# Side-chain substitutions in a minibinder against human BUD31

The target is the human protein BUD31 homolog.

Target sequence: MPKVKRSRKAPPDGWELIEPTLDELDQKMREAETEPHEGKRKVESLWPIFRIHHQKTRYIFDLFYKRKAISRELYEYCIKEGYADKNLIAKWKKQGYENLCCLRCIQTRDTNFGTNCICRVPKSKLEVGRIIECTHCGCRGCSG

Starting minibinder: MSDNEEIDELIERMIDRVLDRPDSAGRRIGFRIIRRYFSEAAGADNPEETKAILRKGLAELEQ

Folding the sequences together gives this model.
């Protein structure tokens, strides 16, 4: 019997193995997006949004590139359906960006003369005792 | 105003538009718009392109 392809509604093989994790992260995202922001600085409202976005994208990245545990078809489905950020993944593949926390920290603007967020400064170039906190996602440094 | 300052101002205005939305459904849509345009802007080749993408996002948030 020839294979009968399901409509675009059916996800690729292997989806059932990763769906529970993605659903859990999506639920956390919905809670973060709807949580009251009263009494918080405006930038703090973005911290959980981008942290969860990073977590979802990292999960898919690790499965495909590091663990080779999902097919290219399933990986591309995750990109197409918005479960992972292809632009963030592209940056993680570049030397020096393997742990990039979010794309806002490297916005193309002053690329001729420097980095755009203190979380991108290598620890070896920081003053002793300097504490790093990314204003965009709250990370403690992502330059590697 | 430097390109970094203009980009930061656009981003802050986008945040303001999302946080000023009166209901949780609107904020949810607003954060999805922010995520989309921040990702798109990371593919820009120069600061003028980055600003153009962020201005589109701000305009969409103001609808």
């Amino acid at each position: 019997m020839p294979k009968v392809k399901r409509s675009r509604k059916a996800p690729p093989d292997g989806w059932e193995l990763i769906e529970p994790t993605l659903d859990e992260l999506d639920q956390k995202m919905r809670e973060a997006e709807t949580e009251p922001h009263e009494g918080k600085r405006k930038v703090e409202s973005l911290w959980p949004i981008f942290r969860i976005h990073h977590q979802k994208t990292r999960y898919i990245f690790d499965l495909f590139y590091k663990r080779k545990a999902i097919s290219r078809e399933l990986y591309e489905y995750c990109i197409k359906e918005g479960y992972a950020d292809k632009n963030l993944i592209a940056k993680w593949k570049k030397q020096g960006y393997e742990n990039l926390c979010c794309l806002r920290c490297i916005q193309t603007r002053d690329t001729n003369f420097g980095t755009n967020c203190i979380c991108r400064v290598p620890k070896s170039k920081l003053e002793v005792g300097r504490i790093i906190e990314c204003t965009h996602c709250g990370c403690r440094g992502c330059s590697g | 105003m430097s390109d970094n300052e203009e980009i930061d101002e656009l981003i802050e205005r986008m945040i303001d538009r999302v946080l000023d939305r009166p209901d949780s459904a609107g904020r949810r849509i607003g954060f999805r718009i922010i995520r989309r345009y921040f990702s798109e802007a990371a593919g820009a080749d120069n600061p003028e392109e980055t600003k153009a993408i962020l201005r589109k996002g701000l305009a969409e948030l103001e609808q």

All structures here are computed models of the complex, and all binding outcomes are predictions drawn from them, not measurements.

1. S39F is predicted to leave the binder no more or less sticky toward the target. In the starting design, S39 on the binder's second helix hydrogen-bonds to target D85 and N87. Phenylalanine gives up those bonds and lies against target F50 and H53, and the binder shifts its position. Aromatic packing may roughly repay the lost polar contacts. The starting design remains the current lead.

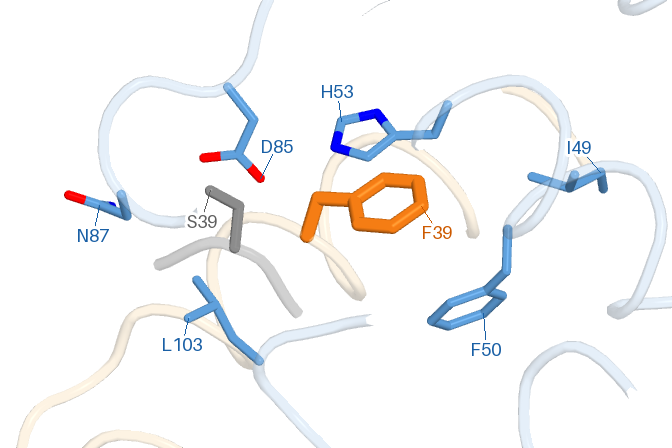
S39F near target F50, H53, D85 and N87, with the old side chain in gray, the new one in orange and target residues in blue. Here and below, any dashes link polar atoms that lie close in one sampled model; the text goes by what most predictions agree on, which may be fewer bonds.

2. With F38M in place, predicted binding is weaker than for the current lead. Binder F38, on the second helix, rests against target F50 and R104, whereas the methionine variant cannot be placed reliably on the target. Methionine is hydrophobic but flexible, so the loss suggests that a flat, rigid ring better suits these aromatic and cationic neighbors. F38 stays.

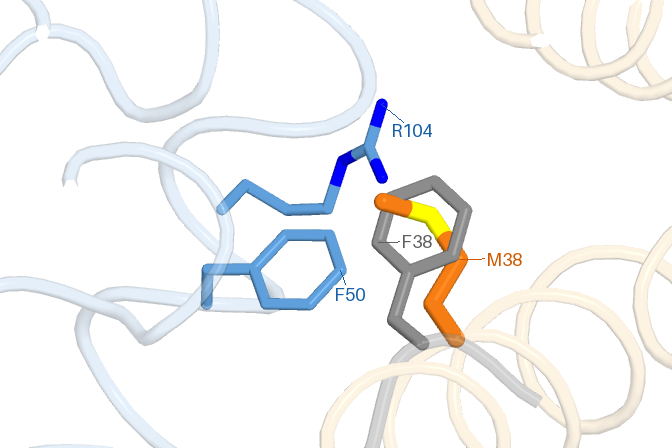
F38M beside target F50 and R104.

3. With D16E+L19Q+F38M, the binder likely ranks below the current lead. On the binder's first helix, D16 forms a salt bridge with target K42, and L19 fits against target H37, K42 and S45. The variant lengthens the acid, makes the leucine site polar and again removes the ring at position 38. Its modeled placement is too uncertain to show new contacts. Since F38M is unfavorable alone, the other substitutions cannot be judged, and none is kept.

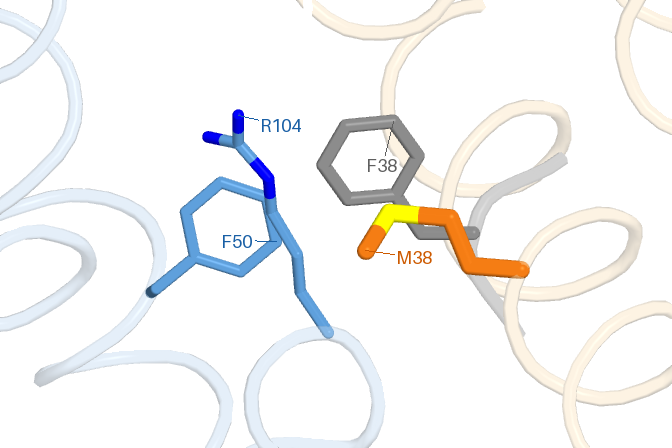
The F38M substitution of this variant, with target F50 and R104.

4. The calculations indicate that I11Y+I34K+S39H strongly disfavors complex formation. In the current lead, binder I11 touches target R104, binder I34 meets target F50, and binder S39 bonds to target D85 and N87. No dependable arrangement emerges for the variant. A lysine charge beside the target's nonpolar F50 is a plausible liability, as is added bulk at the other positions, but the effects are not separable. The set is dropped.

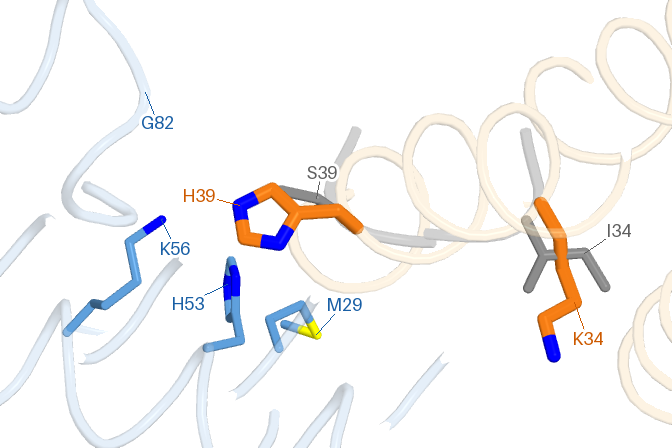
S39H and I34K, with the old binder laid onto the new pose, and target M29, H53, K56 and G82.

5. E12V leaves the binder's predicted stickiness about unchanged. Position 12 on the first helix is peripheral in this design: glutamate only grazes target V43, and valine only grazes target K42. That slight involvement may explain why losing the charge is tolerated. Changes elsewhere, including a salt bridge from binder D8 to target R104, bring no clear advantage, and E12 is retained.

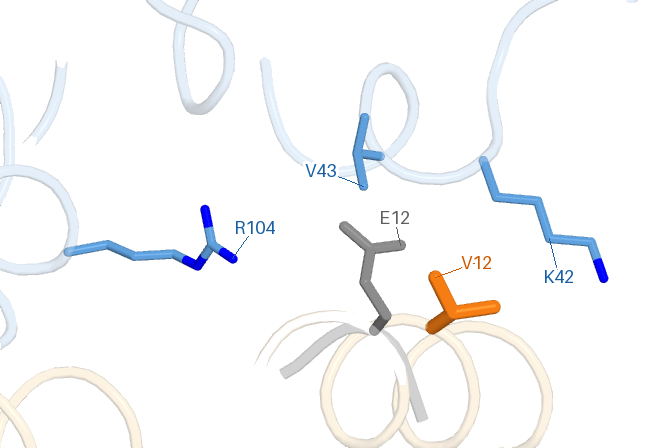
E12V near target K42, V43 and R104.

6. With I15E in place, modeled binding is far stronger than for the current lead. The isoleucine, on the first helix, lies against target K42 and L46. Glutamate preserves that contact and adds salt bridges to target K42 and R104. Its methylene groups apparently supply enough packing, while its carboxylate answers positive charges that isoleucine cannot. A hydrophobic residue can thus make reasonable contacts and still miss the main opportunity at its site. Elsewhere, binder R27 gains a hydrogen bond to the backbone of target E35. This variant becomes the current lead.

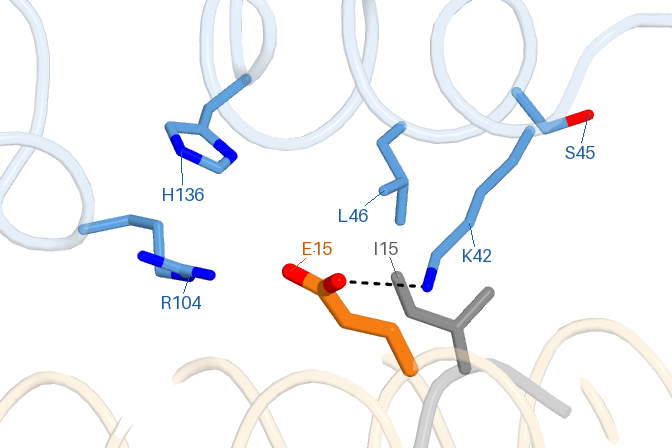
I15E among target K42, S45, L46, R104 and H136.

7. With N4M+D8F+R28H, the binder is expected to rank below the current lead. On the first helix, M4 trades contact with target T108 for target Q107 and F113. Binder F8 touches target T115 but forfeits the aspartate's salt bridge to target R104 and hydrogen bond to target T108. On the second helix, H28 removes a like-charge approach to target R30, yet reduces the salt bridge with target E33 to a hydrogen bond. The new packing seems not to cover the lost charge pairs, though no single substitution can be blamed. None is carried forward.

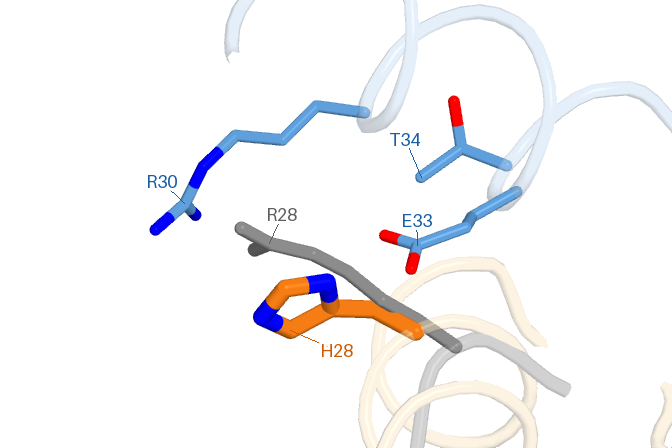
R28H beside target R30, E33 and T34.

8. By calculation, D16S+R35K+S39T makes complex formation much less favorable. Serine cannot reproduce the salt bridge from binder D16 to target K42. Binder R35, on the second helix, lies along target M29, I49 and H53 and pairs with target E33, while binder S39 bonds to target D85 and N87. Lysine and threonine keep the general chemistry but alter reach and shape, which may compound the lost charge pair. The variant has no trustworthy docked geometry to confirm this, and it is set aside.

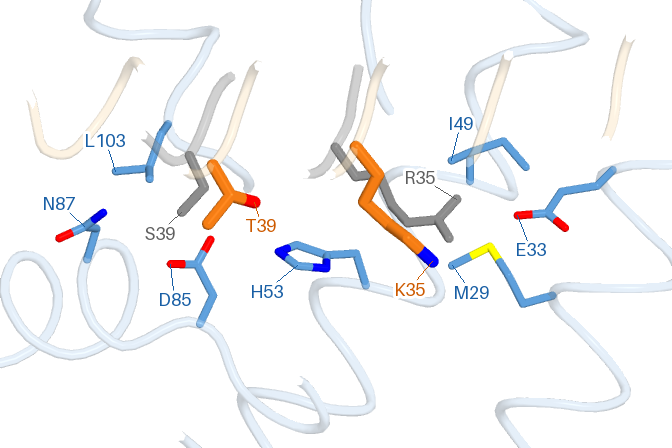
R35K and S39T with target M29, E33, I49, H53, D85 and N87.

9. D16Q is predicted to render the binder less sticky toward the target. The aspartate's salt bridge to target K42 disappears, and the neutral amide finds no lasting partner. Neighboring binder E15 also loses its hold on K42, and although binder D20 pairs with that lysine instead, the exchange appears insufficient. The charge at position 16 may therefore help organize the surrounding contacts as well as make its own. D16 stays.

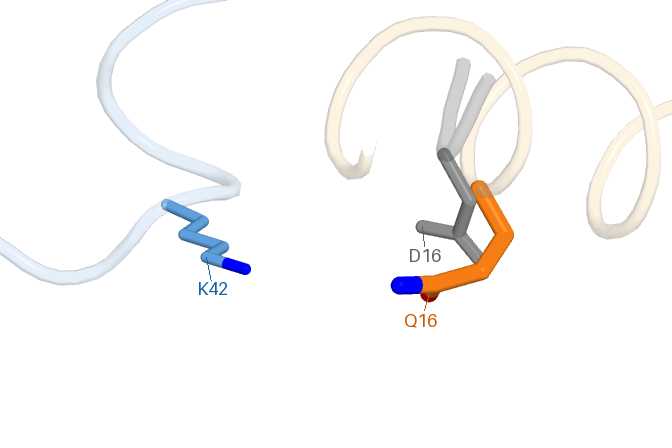
D16Q beside target K42.

10. With R27H+F31R+S39Q in place, computed binding is far weaker than for the current lead. All these positions lie on the second helix. Binder R27 touches target P36 and bonds to the backbone of target E35, binder F31 covers target E33 and I49, and binder S39 engages target D85 and N87. The variant settles into no credible position. Arginine at 31 could in principle pair with the target's E33, but it may be a poor replacement for a ring against I49. The cause remains unresolved, and the set is dropped.

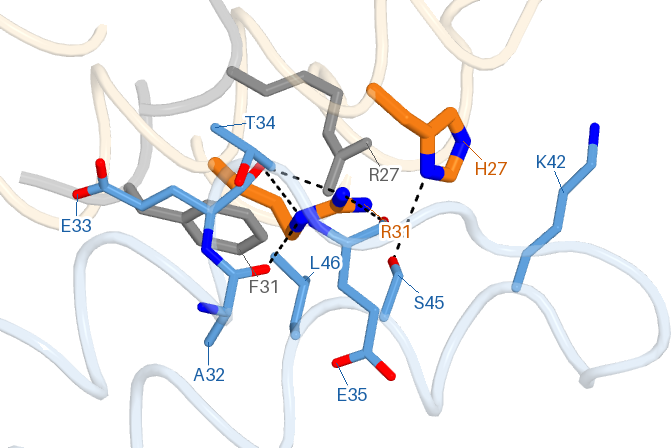
F31R and R27H near target E33, T34, E35, K42 and L46.

11. With F38Y, the binder likely ranks above the current lead. In that lead, the phenylalanine contacts target F50. Tyrosine keeps this contact, also lies against target R104, and forms a backbone-involving hydrogen bond with target Q107. Binder I7 now reaches Q107 too, and binder E12 pairs with target K42. Read alongside F38M, the result suggests that the site favors an aromatic ring and has room for a polar tip. F38Y joins I15E in the current lead.

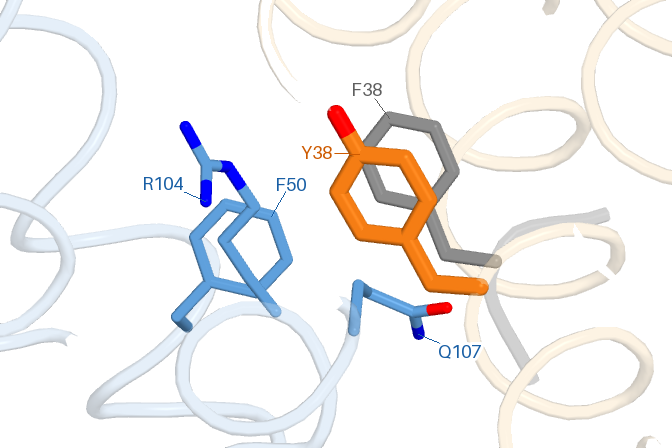
F38Y with target F50, R104 and Q107.

12. The calculations indicate that D8E+I11M+R35L favors complex formation. Binder D8 only brushes target R104 and T108 in the current lead, whereas the longer E8 forms a salt bridge with R104. Binder M11 keeps the isoleucine's contacts with target R104 and Q107. Binder L35 gives up target M29 and the salt bridge to target E33, but sits against target I49, F50 and H53. Better acidic reach and a compact hydrophobe on a largely nonpolar patch are both plausible contributors, though neither is isolated. The whole set enters the current lead.

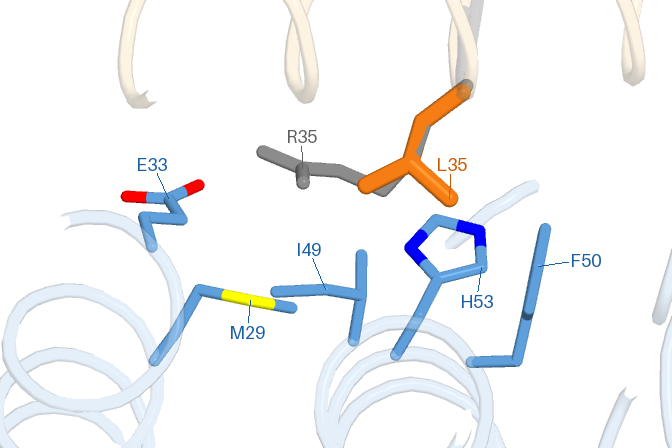
R35L among target M29, E33, I49, F50 and H53.

13. N4P renders the modeled binder less sticky toward the target. Near the start of the first helix, N4 touches target T108 and hydrogen-bonds to the backbone of target R109. Proline contacts target T108 and F113 but has no hydrogen-bond donor. Binder I7 and Y38 also lose their links to target Q107, so a looser fit along this target loop may outweigh the bonds gained elsewhere. N4 is retained.

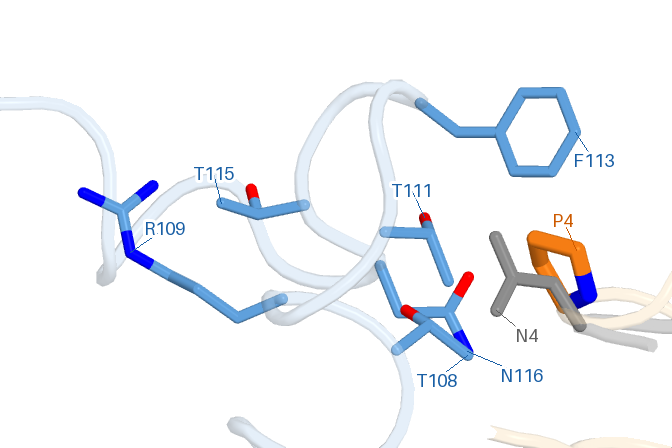
N4P near target T108, R109, F113 and N116.

14. With E15Q in place, binding is expected to be weaker than for the current lead. Glutamine has nearly the shape of glutamate, still rests against target K42 and L46, and hydrogen-bonds to K42. It cannot, however, form the salt bridges to target K42 and R104. Binder E12 takes up those partners without restoring the predicted binding. Together with I15E, this comparison points to negative charge at position 15 itself as the useful feature. E15 stays.

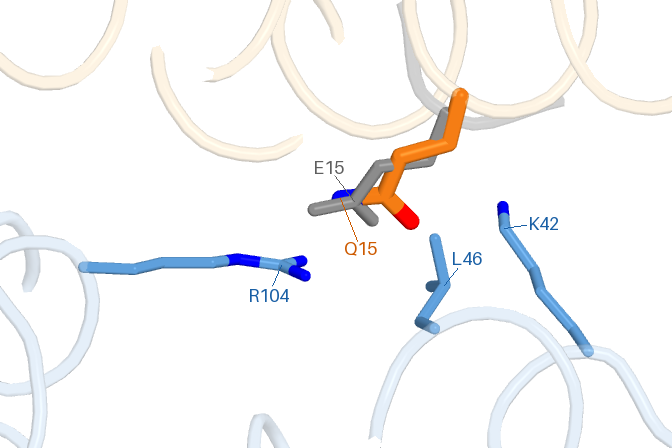
E15Q with target K42, L46 and R104.

15. With E40R, the binder likely ranks alongside the current lead. Position 40, on the second helix, makes only glancing contact with target N87 whichever residue it carries. Even a charge reversal seems to matter little at so marginal a site, despite small rearrangements around target R109. The substitution is not adopted.

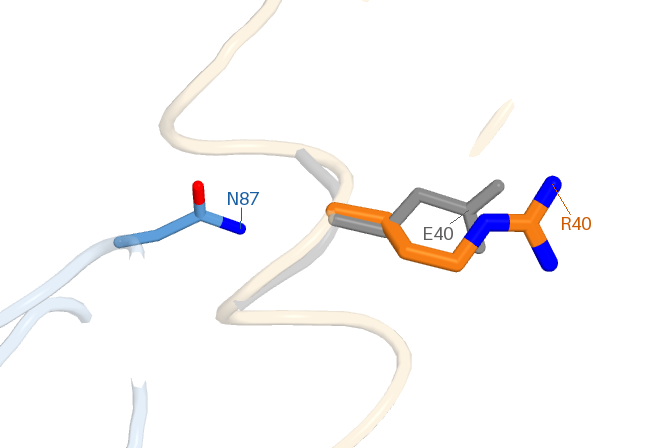
E40R near target N87.

16. I7S is calculated to disfavor complex formation. The isoleucine, on the first helix, presses against target Q107, while the small, polar serine scarcely reaches target T108. Lost packing surface is the simplest interpretation. The hydrogen bond from binder N4 to target R109 and the salt bridge from binder R28 to target E33 also vanish, so the cost may not be purely local. I7 is retained.

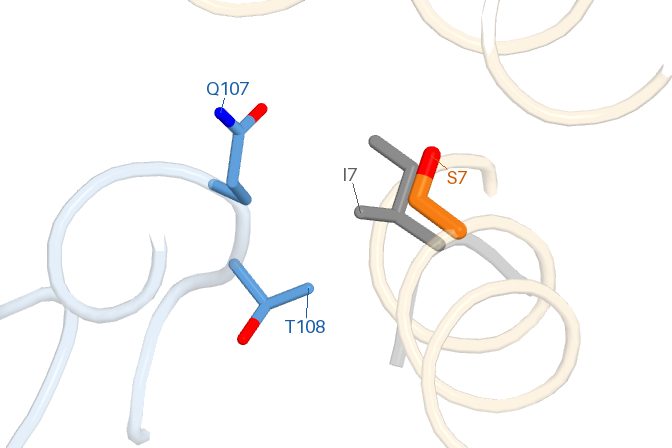
I7S beside target Q107 and T108.

The best design overall is variant 12. It carries D8E+I11M+I15E+R35L+F38Y and is predicted to bind far better than the starting design, with a confidently modeled interface.

Final minibinder: MSDNEEIEELMERMEDRVLDRPDSAGRRIGFRIILRYYSEAAGADNPEETKAILRKGLAELEQ

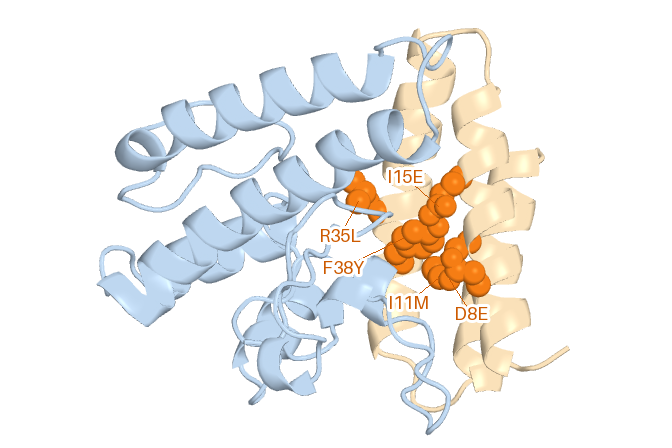
The whole final complex, with the target in pale blue, the binder in pale orange and side chains that differ from the start as orange spheres.

The predictions favor a binder whose first helix presents acids to target K42 and R104. Glutamate at binder position 15 has the clearest support, surpassing both isoleucine and glutamine, and aspartate at 16 is preferred to glutamine. Binder E8 fits the same pattern, although it is tested only in combination. Along target Q107 to R109, the models favor a hydrogen-bond donor at binder position 4 and a sizable hydrophobe at 7, while binder M11 and L19 supply further packing along the helix.

On the second helix, the predictions favor nonpolar and aromatic surface against target I49, F50 and H53, provided by binder F31, L35 and Y38. At position 38, tyrosine is preferred to phenylalanine, and phenylalanine to methionine. Binder positions 12, 39 and 40 tolerate the single substitutions tried. The changes to avoid, on these predictions, are neutralizing binder position 15 or 16, removing the ring at 38, shrinking 7 to serine and placing proline at 4. Positive charge at binder position 31 or 34 is also suspect, though that evidence comes only from combined substitutions.